A phenylalanine sits amid the helical surface that this nanobody is modelled against, with a tryptophan and a valine nearby and charged side chains on either flank. The surface belongs to an HTH merR-type domain-containing protein from Bacillota.

Target sequence: MTIKEVSKKYGISTDTLRYYERIGLFPRIKRTASGIRNFDEEACEWIVFIKCMRDCDIQIAPLTQYVALSFEKGTERQRLDILKEQRARLVRQRDELDATLERLNKKVQHYEDVLNAQG

Starting nanobody: QVQLQESGGGTVQPGGSLKLSCSAAPERTIIFLGKGWFRQAPGQEREFVAGILSPLGDIYYADSVKGRFTISRDNAMNAVYLQMNSVKAEDTAVYYCAASEGFESVATEESYDYWGQGTQVTVSS

The two are predicted to dock like this:
Amino acid sequence: MTIKEVSKKYGISTDTLRYYERIGLFPRIKRTASGIRNFDEEACEWIVFIKCMRDCDIQIAPLTQYVALSFEKGTERQRLDILKEQRARLVRQRDELDATLERLNKKVQHYEDVLNAQG
Amino acid sequence: QVQLQESGGGTVQPGGSLKLSCSAAPERTIIFLGKGWFRQAPGQEREFVAGILSPLGDIYYADSVKGRFTISRDNAMNAVYLQMNSVKAEDTAVYYCAASEGFESVATEESYDYWGQGTQVTVSS
Repeated sequence: MTIKEVSKKYGISTDTLRYYERIGLFPRIKRTASGIRNFDEEACEWIVFIKCMRDCDIQIAPLTQYVALSFEKGTERQRLDILKEQRARLVRQRDELDATLERLNKKVQHYEDVLNAQG
Repeated sequence: QVQLQESGGGTVQPGGSLKLSCSAAPERTIIFLGKGWFRQAPGQEREFVAGILSPLGDIYYADSVKGRFTISRDNAMNAVYLQMNSVKAEDTAVYYCAASEGFESVATEESYDYWGQGTQVTVSS
């Protein structure tokens, strides 16, 4: 598949795909004899994997580190630690959102009470 | 619609070897990150045998088959294999190929969206 075909199929811009390759988020893409990027099945597995990890809101820098470690033996603990920190980040975001929602709920209740007292 | 097809099942003597193959439907429109083998003996629950996660290549085996069975894949053939060596009577079962689009747990049945029909392996003298 060409980069344009991959971009259309997976919903990732060609500029983003070039950026991902440049920073090492996935292995270098093989080229045809004419120099065109050829995304074979292995390359597409990497694209789908990156998409899945990004859909879990894993940040680009940690994900790039995760991929680099995956090529080194004995790094399973280090890779797990990256995922645990990303999970902890999401838990903190959820807790802050819950606190924000609780503050807003009190404001909504106040104005509901004002409107009911006018009725 | 994607269908998985197992082949290579049959009868084998104890201590023998057998190679199972699994392929997806001819259309290669779906990328599977998880591929695995499960088995079910008569009167038993289906159990995990072996699995492989792509693209990272992590491989997992059930304790009962470690050192005897080898999972491998061939992306050019869009296939996954189970090499069964030093087979035992306890290995007699229907063997199922399974695949998942997601990067999930390979040992859990619920992680797999696509299943083959199964192939019988019988270990007998």

Every structure and every effect on binding here is a computed estimate, presumably a reasonable one, and none has been measured. Residues are numbered sequentially along each chain, without an antibody numbering scheme.

That phenylalanine is the target's F49. At the start it meets the binder's L33 in CDR1, P55 and L56 in CDR2, and F103 in CDR3. Binder I31 lies against target C44, E45 and V48, while binder D58 and framework R73 form salt bridges with target R79 and E45, respectively. Each variant is built on the incumbent, the best design so far, and compared with it.

## Variant 1

What does K35R, in CDR1, do to the complex?

Result: Predicted affinity is about the same, and the incumbent stays. The lysine only grazes target E45, and the arginine finds no lasting partner. The positive charge is preserved, and the lost contact seems too faint to matter.

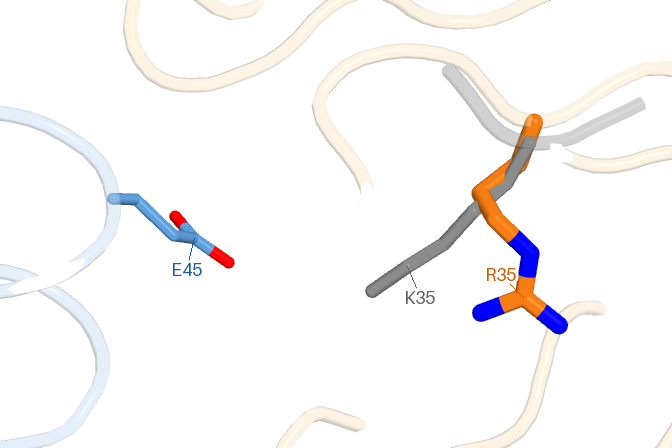
K35R beside target E45, with the old side chain in gray, the new one in orange and the target in blue. The close-ups each come from a single predicted structure, whose polar contacts are dashed; the text follows the consensus of the predictions, so the two can differ.

## Variant 2

How does the binder fare with G102E and A107K in CDR3?

Result: The modelled interface improves, and both changes are carried forward. Neither original residue has a steady hold on the target. E102 now brushes target C52, K107 remains out of contact, and binder L56 loses its packing with target F49. These contacts do not explain the gain, and neither change can be credited alone.

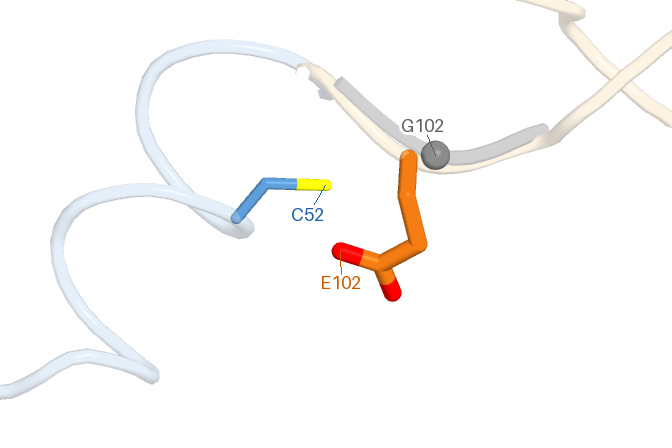
G102E, shown with target C52.

## Variant 3

What follows from S54I in CDR2?

Result: Computed binding goes up, making this the incumbent. Where serine just reaches target E45, isoleucine rests against it, plausibly covering the hydrocarbon part of the glutamate.

The neighbors adjust too. Binder L33 trades target E45 for C52, binder L56 trades target S70 for F49, and binder D58 comes close to the like-charged target E76. Closer nonpolar packing probably outweighs any repulsion.

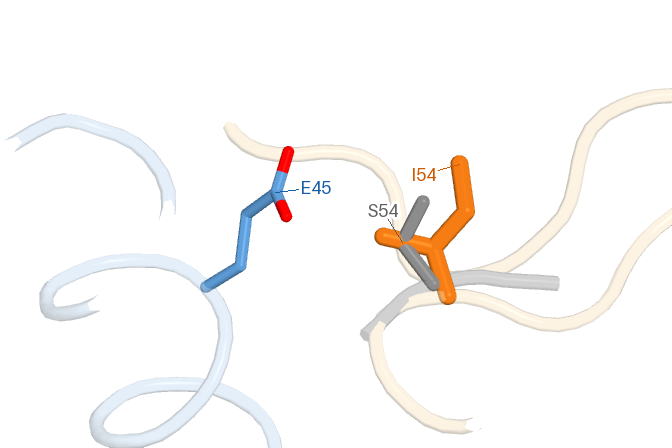
S54I next to target E45.

## Variant 4

Does it matter if CDR2 takes D58N?

Result: Predicted affinity is far lower, so the aspartate stays. D58 forms a salt bridge with target R79, whereas the similarly sized but neutral asparagine makes only glancing contact. Binder F103 also loses its packing with target M53. The salt bridge appears to be worth much more than relief from the nearby negative charge of target E76.

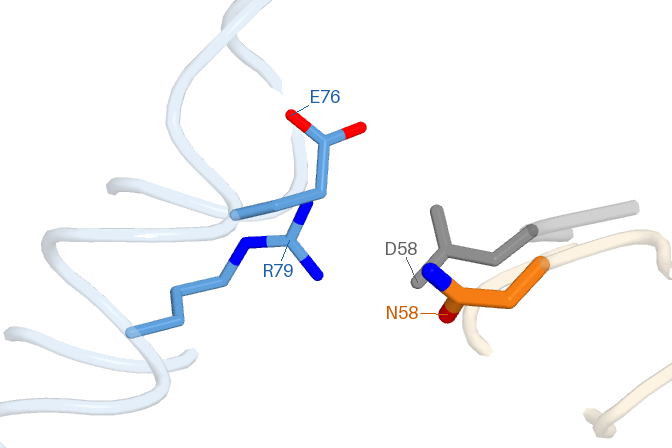
D58N with target E76 and R79.

## Variant 5

What is the effect of I31R in CDR1?

Result: The change is predicted to destabilize the complex and is dropped. Isoleucine lies against target E45 and V48. Arginine keeps V48 and gains a salt bridge to target E41, but gives up E45. The new charge pair apparently cannot replace the fit of a compact nonpolar side chain.

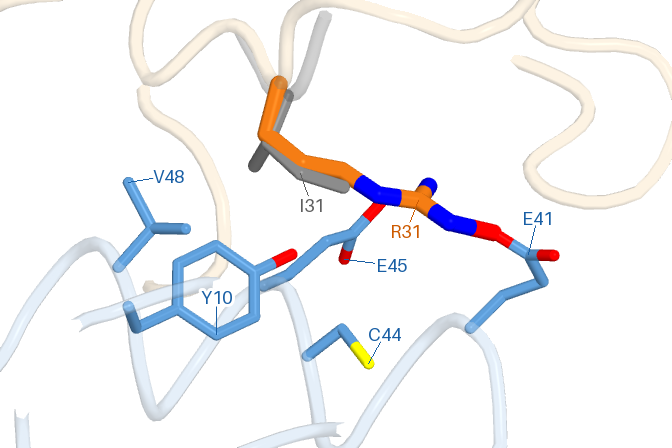
I31R among target Y10, E41, C44, E45 and V48.

## Variant 6

How does L33T, also in CDR1, compare?

Result: The modelled interface deteriorates, and leucine is retained. L33 nestles against target V48, F49 and C52, while threonine only skims V48 and F49. It is probably too short and too polar to cover this hydrophobic patch.

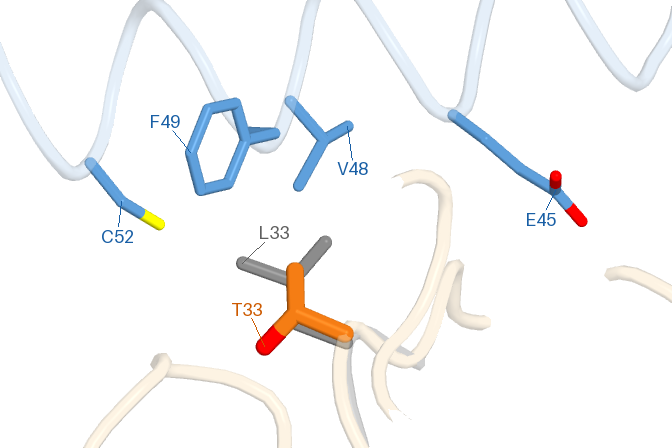
L33T facing target E45, V48, F49 and C52.

## Variant 7

What happens when L56M and D58L in CDR2 join F103Y in CDR3?

Result: Computed binding goes down, and none is kept. M56 preserves the leucine's contacts with target W46, F49 and Y66 and adds S70. Y103 keeps target F49 and exchanges packing with M53 for a hydrogen bond to Y66. L58 leans on target R79 but cannot form a salt bridge. Given variant 4, that loss is a likely cause, though this combination does not isolate it.

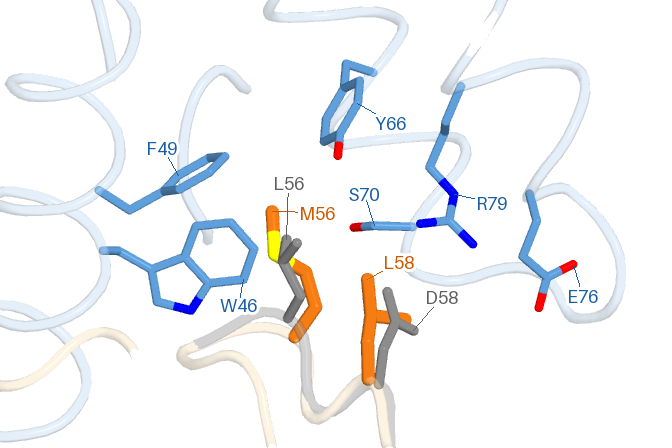
L56M and D58L with target W46, F49, Y66, S70, E76 and R79.

## Variant 8

Does E109Q in CDR3 make a difference?

Result: Predicted affinity is essentially unchanged, and the incumbent stands. Neither glutamate nor glutamine holds a contact with the target, which may be why removing this charge matters so little.

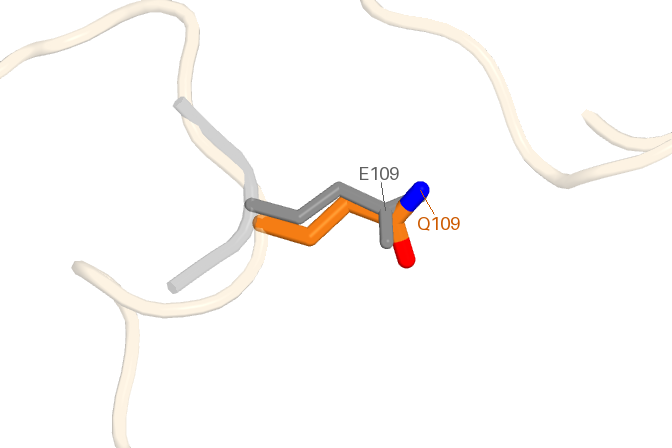
E109Q, with no target residue near enough to be drawn.

## Variant 9

What comes of R28K and G34Q in CDR1 together with S105P in CDR3?

Result: The trio is predicted to stabilize the complex and becomes the incumbent. Yet R28's packing and salt bridge with target E41 dwindle to a light touch from K28, and binder F103 loosens from target F49 and M53. Positions 34 and 105 have no steady target contact before or after.

The contacts leave the gain unexplained. Replacing glycine and introducing proline can both restrict a loop's motion, but that is conjecture here.

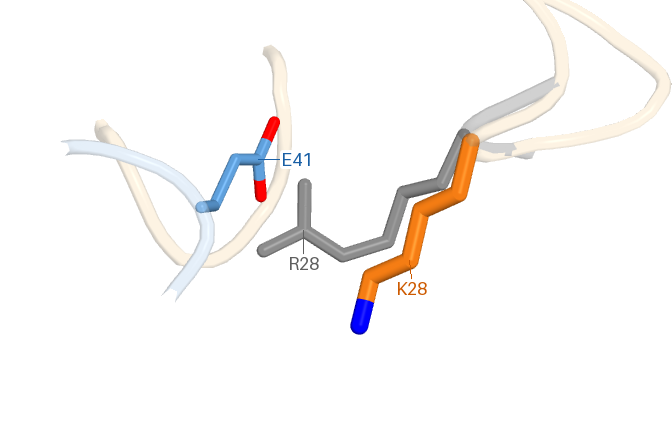
R28K near target E41.

## Variant 10

How do D58G and Y60L in CDR2 work out alongside F103M in CDR3?

Result: The modelled interface deteriorates sharply, and all are discarded. G58 loses the salt bridge to target R79, and L60 loses the tyrosine's faint contact with target E76. M103 sits more snugly against target F49, C52 and M53 than the phenylalanine does, without rescuing the variant. Removal of D58 is again the leading suspect.

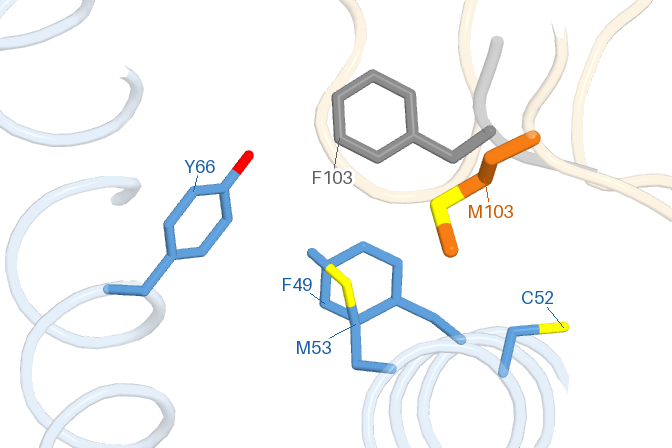
F103M with target F49, C52, M53 and Y66.

## Variant 11

What do P55L, L56F and Y60K, all in CDR2, produce?

Result: Computed binding falls steeply, so the incumbent remains. In the incumbent, P55 fits against target E45, W46 and F49, L56 against target W46, F49 and Y66, and Y60 grazes target E76. The variant cannot be placed reliably, so its contacts are unknown. Larger side chains at 55 and 56 may crowd the aromatic surface, although Y60K could contribute.

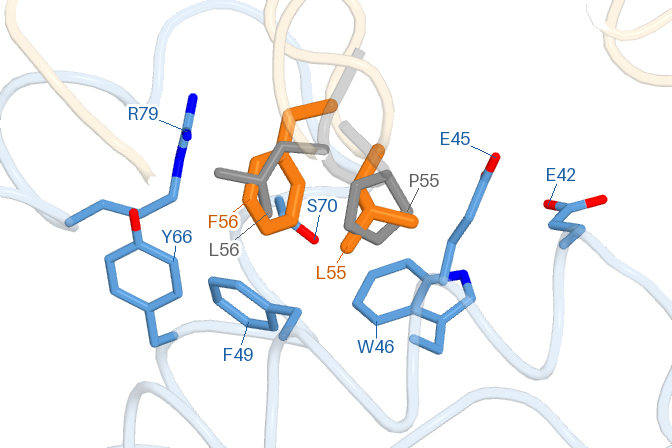
L56F and P55L with target E42, E45, W46, F49, Y66, S70 and R79.

## Variant 12

What if K28R in CDR1 and I54S in CDR2 restore the starting residues?

Result: Predicted affinity is lower, and K28 and I54 stay. The restored arginine, like the lysine, only brushes target E41, without recovering its salt bridge. Serine gives up the isoleucine's close fit with target E45. This mirrors variant 3 and suggests position 54 as the main cause.

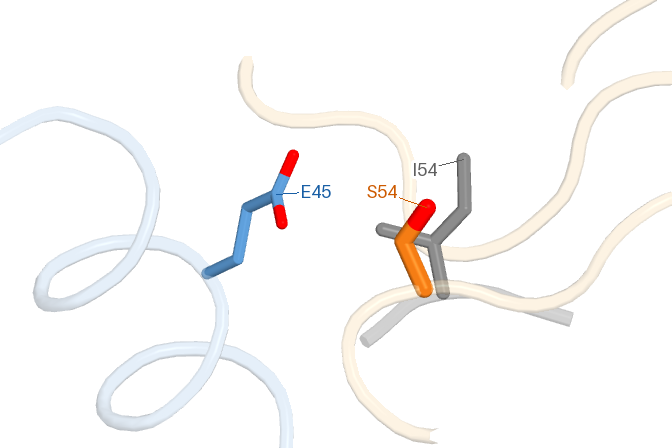
I54S beside target E45.

## Variant 13

How does CDR2 respond to P55E with Y60K?

Result: The pair is predicted to destabilize the complex severely and is set aside. No dependable binding arrangement emerges. A glutamate in the proline's place would bring negative charge next to target E45 and the rings of W46 and F49, a plausible mismatch. However, Y60K, which replaces a residue lightly touching target E76, also appears in variant 11 and cannot be cleared.

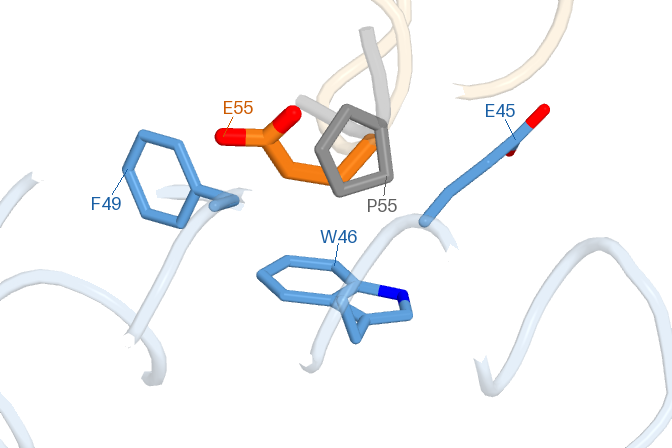
P55E, with the variant laid onto the earlier design's pose, beside target E45, W46 and F49.

## Variant 14

What is the outcome of I54D and Y60F in CDR2?

Result: Computed binding goes down a long way, and neither change is adopted. The binder's position becomes too uncertain to read contacts. Y60F removes just a hydroxyl from a residue at the fringe of target E76, while I54D puts an acid where isoleucine covers target E45. Charge repulsion is the likelier explanation, though it is not tested alone.

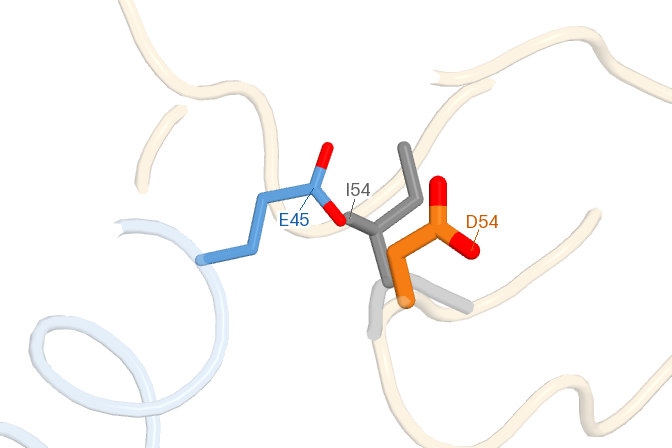
I54D with target E45.

## Variant 15

Where do I31Y in CDR1 and F103M in CDR3 lead?

Result: The modelled interface deteriorates, leaving the incumbent in place. Y31 keeps target C44 and V48 and adds packing and a hydrogen bond with E41, but loses E45. Binder K28 gains packing and a salt bridge with target E41, and M103 settles against target M53, which F103 only skims. As in variant 5, trading E45 for E41 accompanies a decline, though F103M may share responsibility.

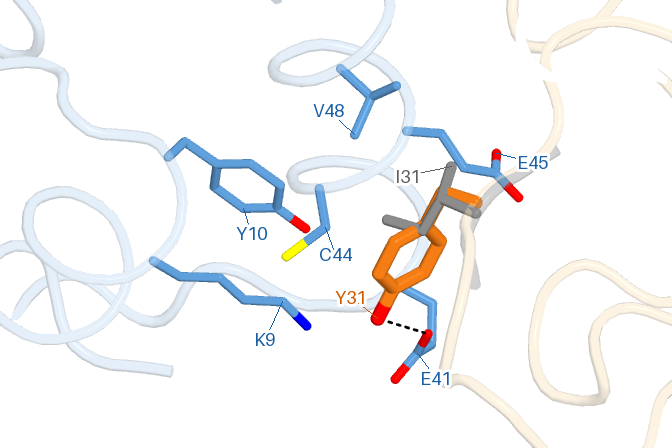
I31Y among target K9, Y10, E41, C44, E45 and V48.

## Variant 16

What about L33W in CDR1 combined with P55F and L56V in CDR2?

Result: Predicted affinity is much lower, and the changes are dropped. All the original residues lie against target F49, with L33 also meeting V48 and C52, and P55 and L56 meeting W46. The variant yields no trustworthy placement. Large rings at 33 and 55 may overfill the space while valine falls short at 56, so hydrophobicity alone seems insufficient.

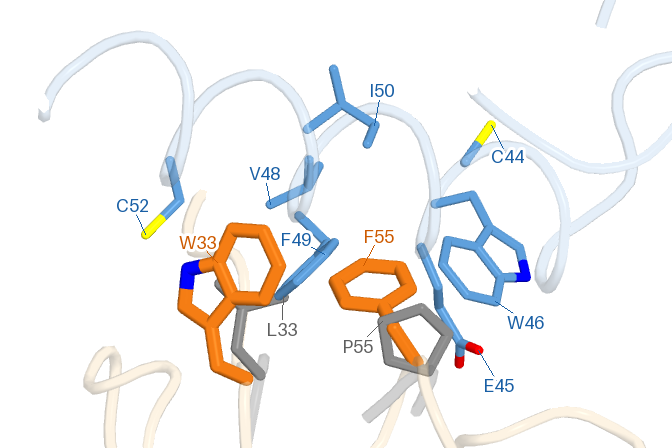
L33W and P55F, with the variant laid onto the earlier design's pose, beside target C44, E45, W46, V48, F49, I50 and C52.

## Variant 17

How does L56I in CDR2 fare?

Result: Computed binding holds about level, and leucine stays. Isoleucine keeps target W46 and F49 while exchanging Y66 for S70. An aliphatic side chain of the same size seems to serve about equally well.

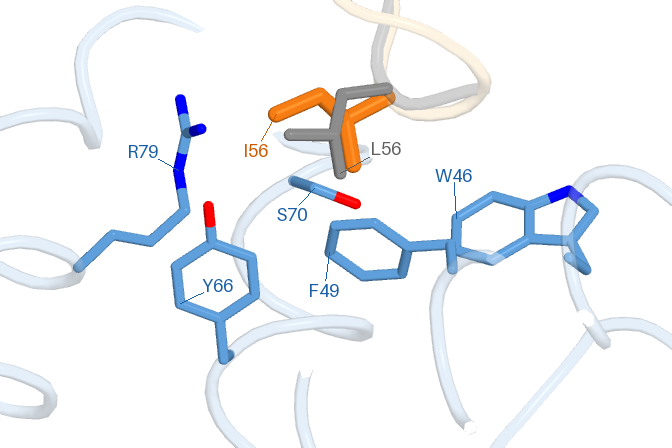
L56I with target W46, F49, Y66, S70 and R79.

## The final design and the target's preferences

The best design overall is variant 9, carrying R28K, G34Q, S54I, G102E, S105P and A107K. Its interface is modelled with confidence, and its predicted affinity is far higher than that of the starting nanobody.

Final sequence: QVQLQESGGGTVQPGGSLKLSCSAAPEKTIIFLQKGWFRQAPGQEREFVAGILIPLGDIYYADSVKGRFTISRDNAMNAVYLQMNSVKAEDTAVYYCAASEEFEPVKTEESYDYWGQGTQVTVSS

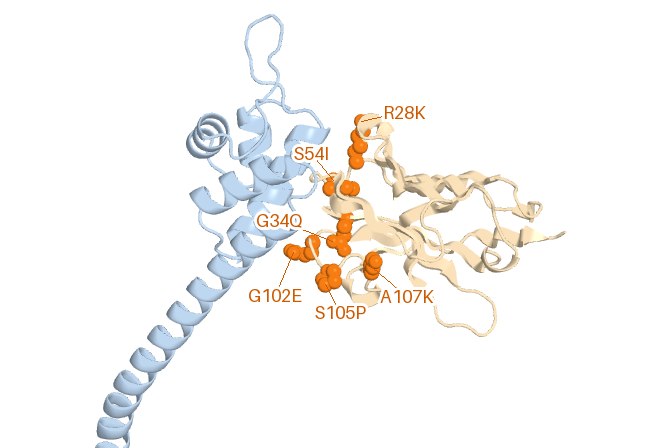
The whole final complex, with the target in pale blue, the binder in pale orange and the side chains that differ from the start as orange spheres.

The predictions favor medium-sized nonpolar side chains from CDR1 and CDR2 over the target's E45, W46, V48 and F49. On the binder, that means isoleucine at 31 and 54, leucine at 33, and leucine or isoleucine at 56. Proline is the safest choice at 55, although its replacements are only tested alongside other changes.

They also favor aspartate at binder position 58, paired with target R79, since every variant without it fares worse. Binder R73 keeps its salt bridge to target E45 in the final design but is never varied. Binder positions 35 and 109 tolerate conservative changes, and close packing by 103 appears dispensable.

The predictions argue against neutralizing D58, putting small polar residues at 33 or 54, and sacrificing the packing at 31 to reach target E41. More tentatively, they argue against acids at 54 or 55 near target E45, and against bulky rings at 33, 55 or 56 around target F49.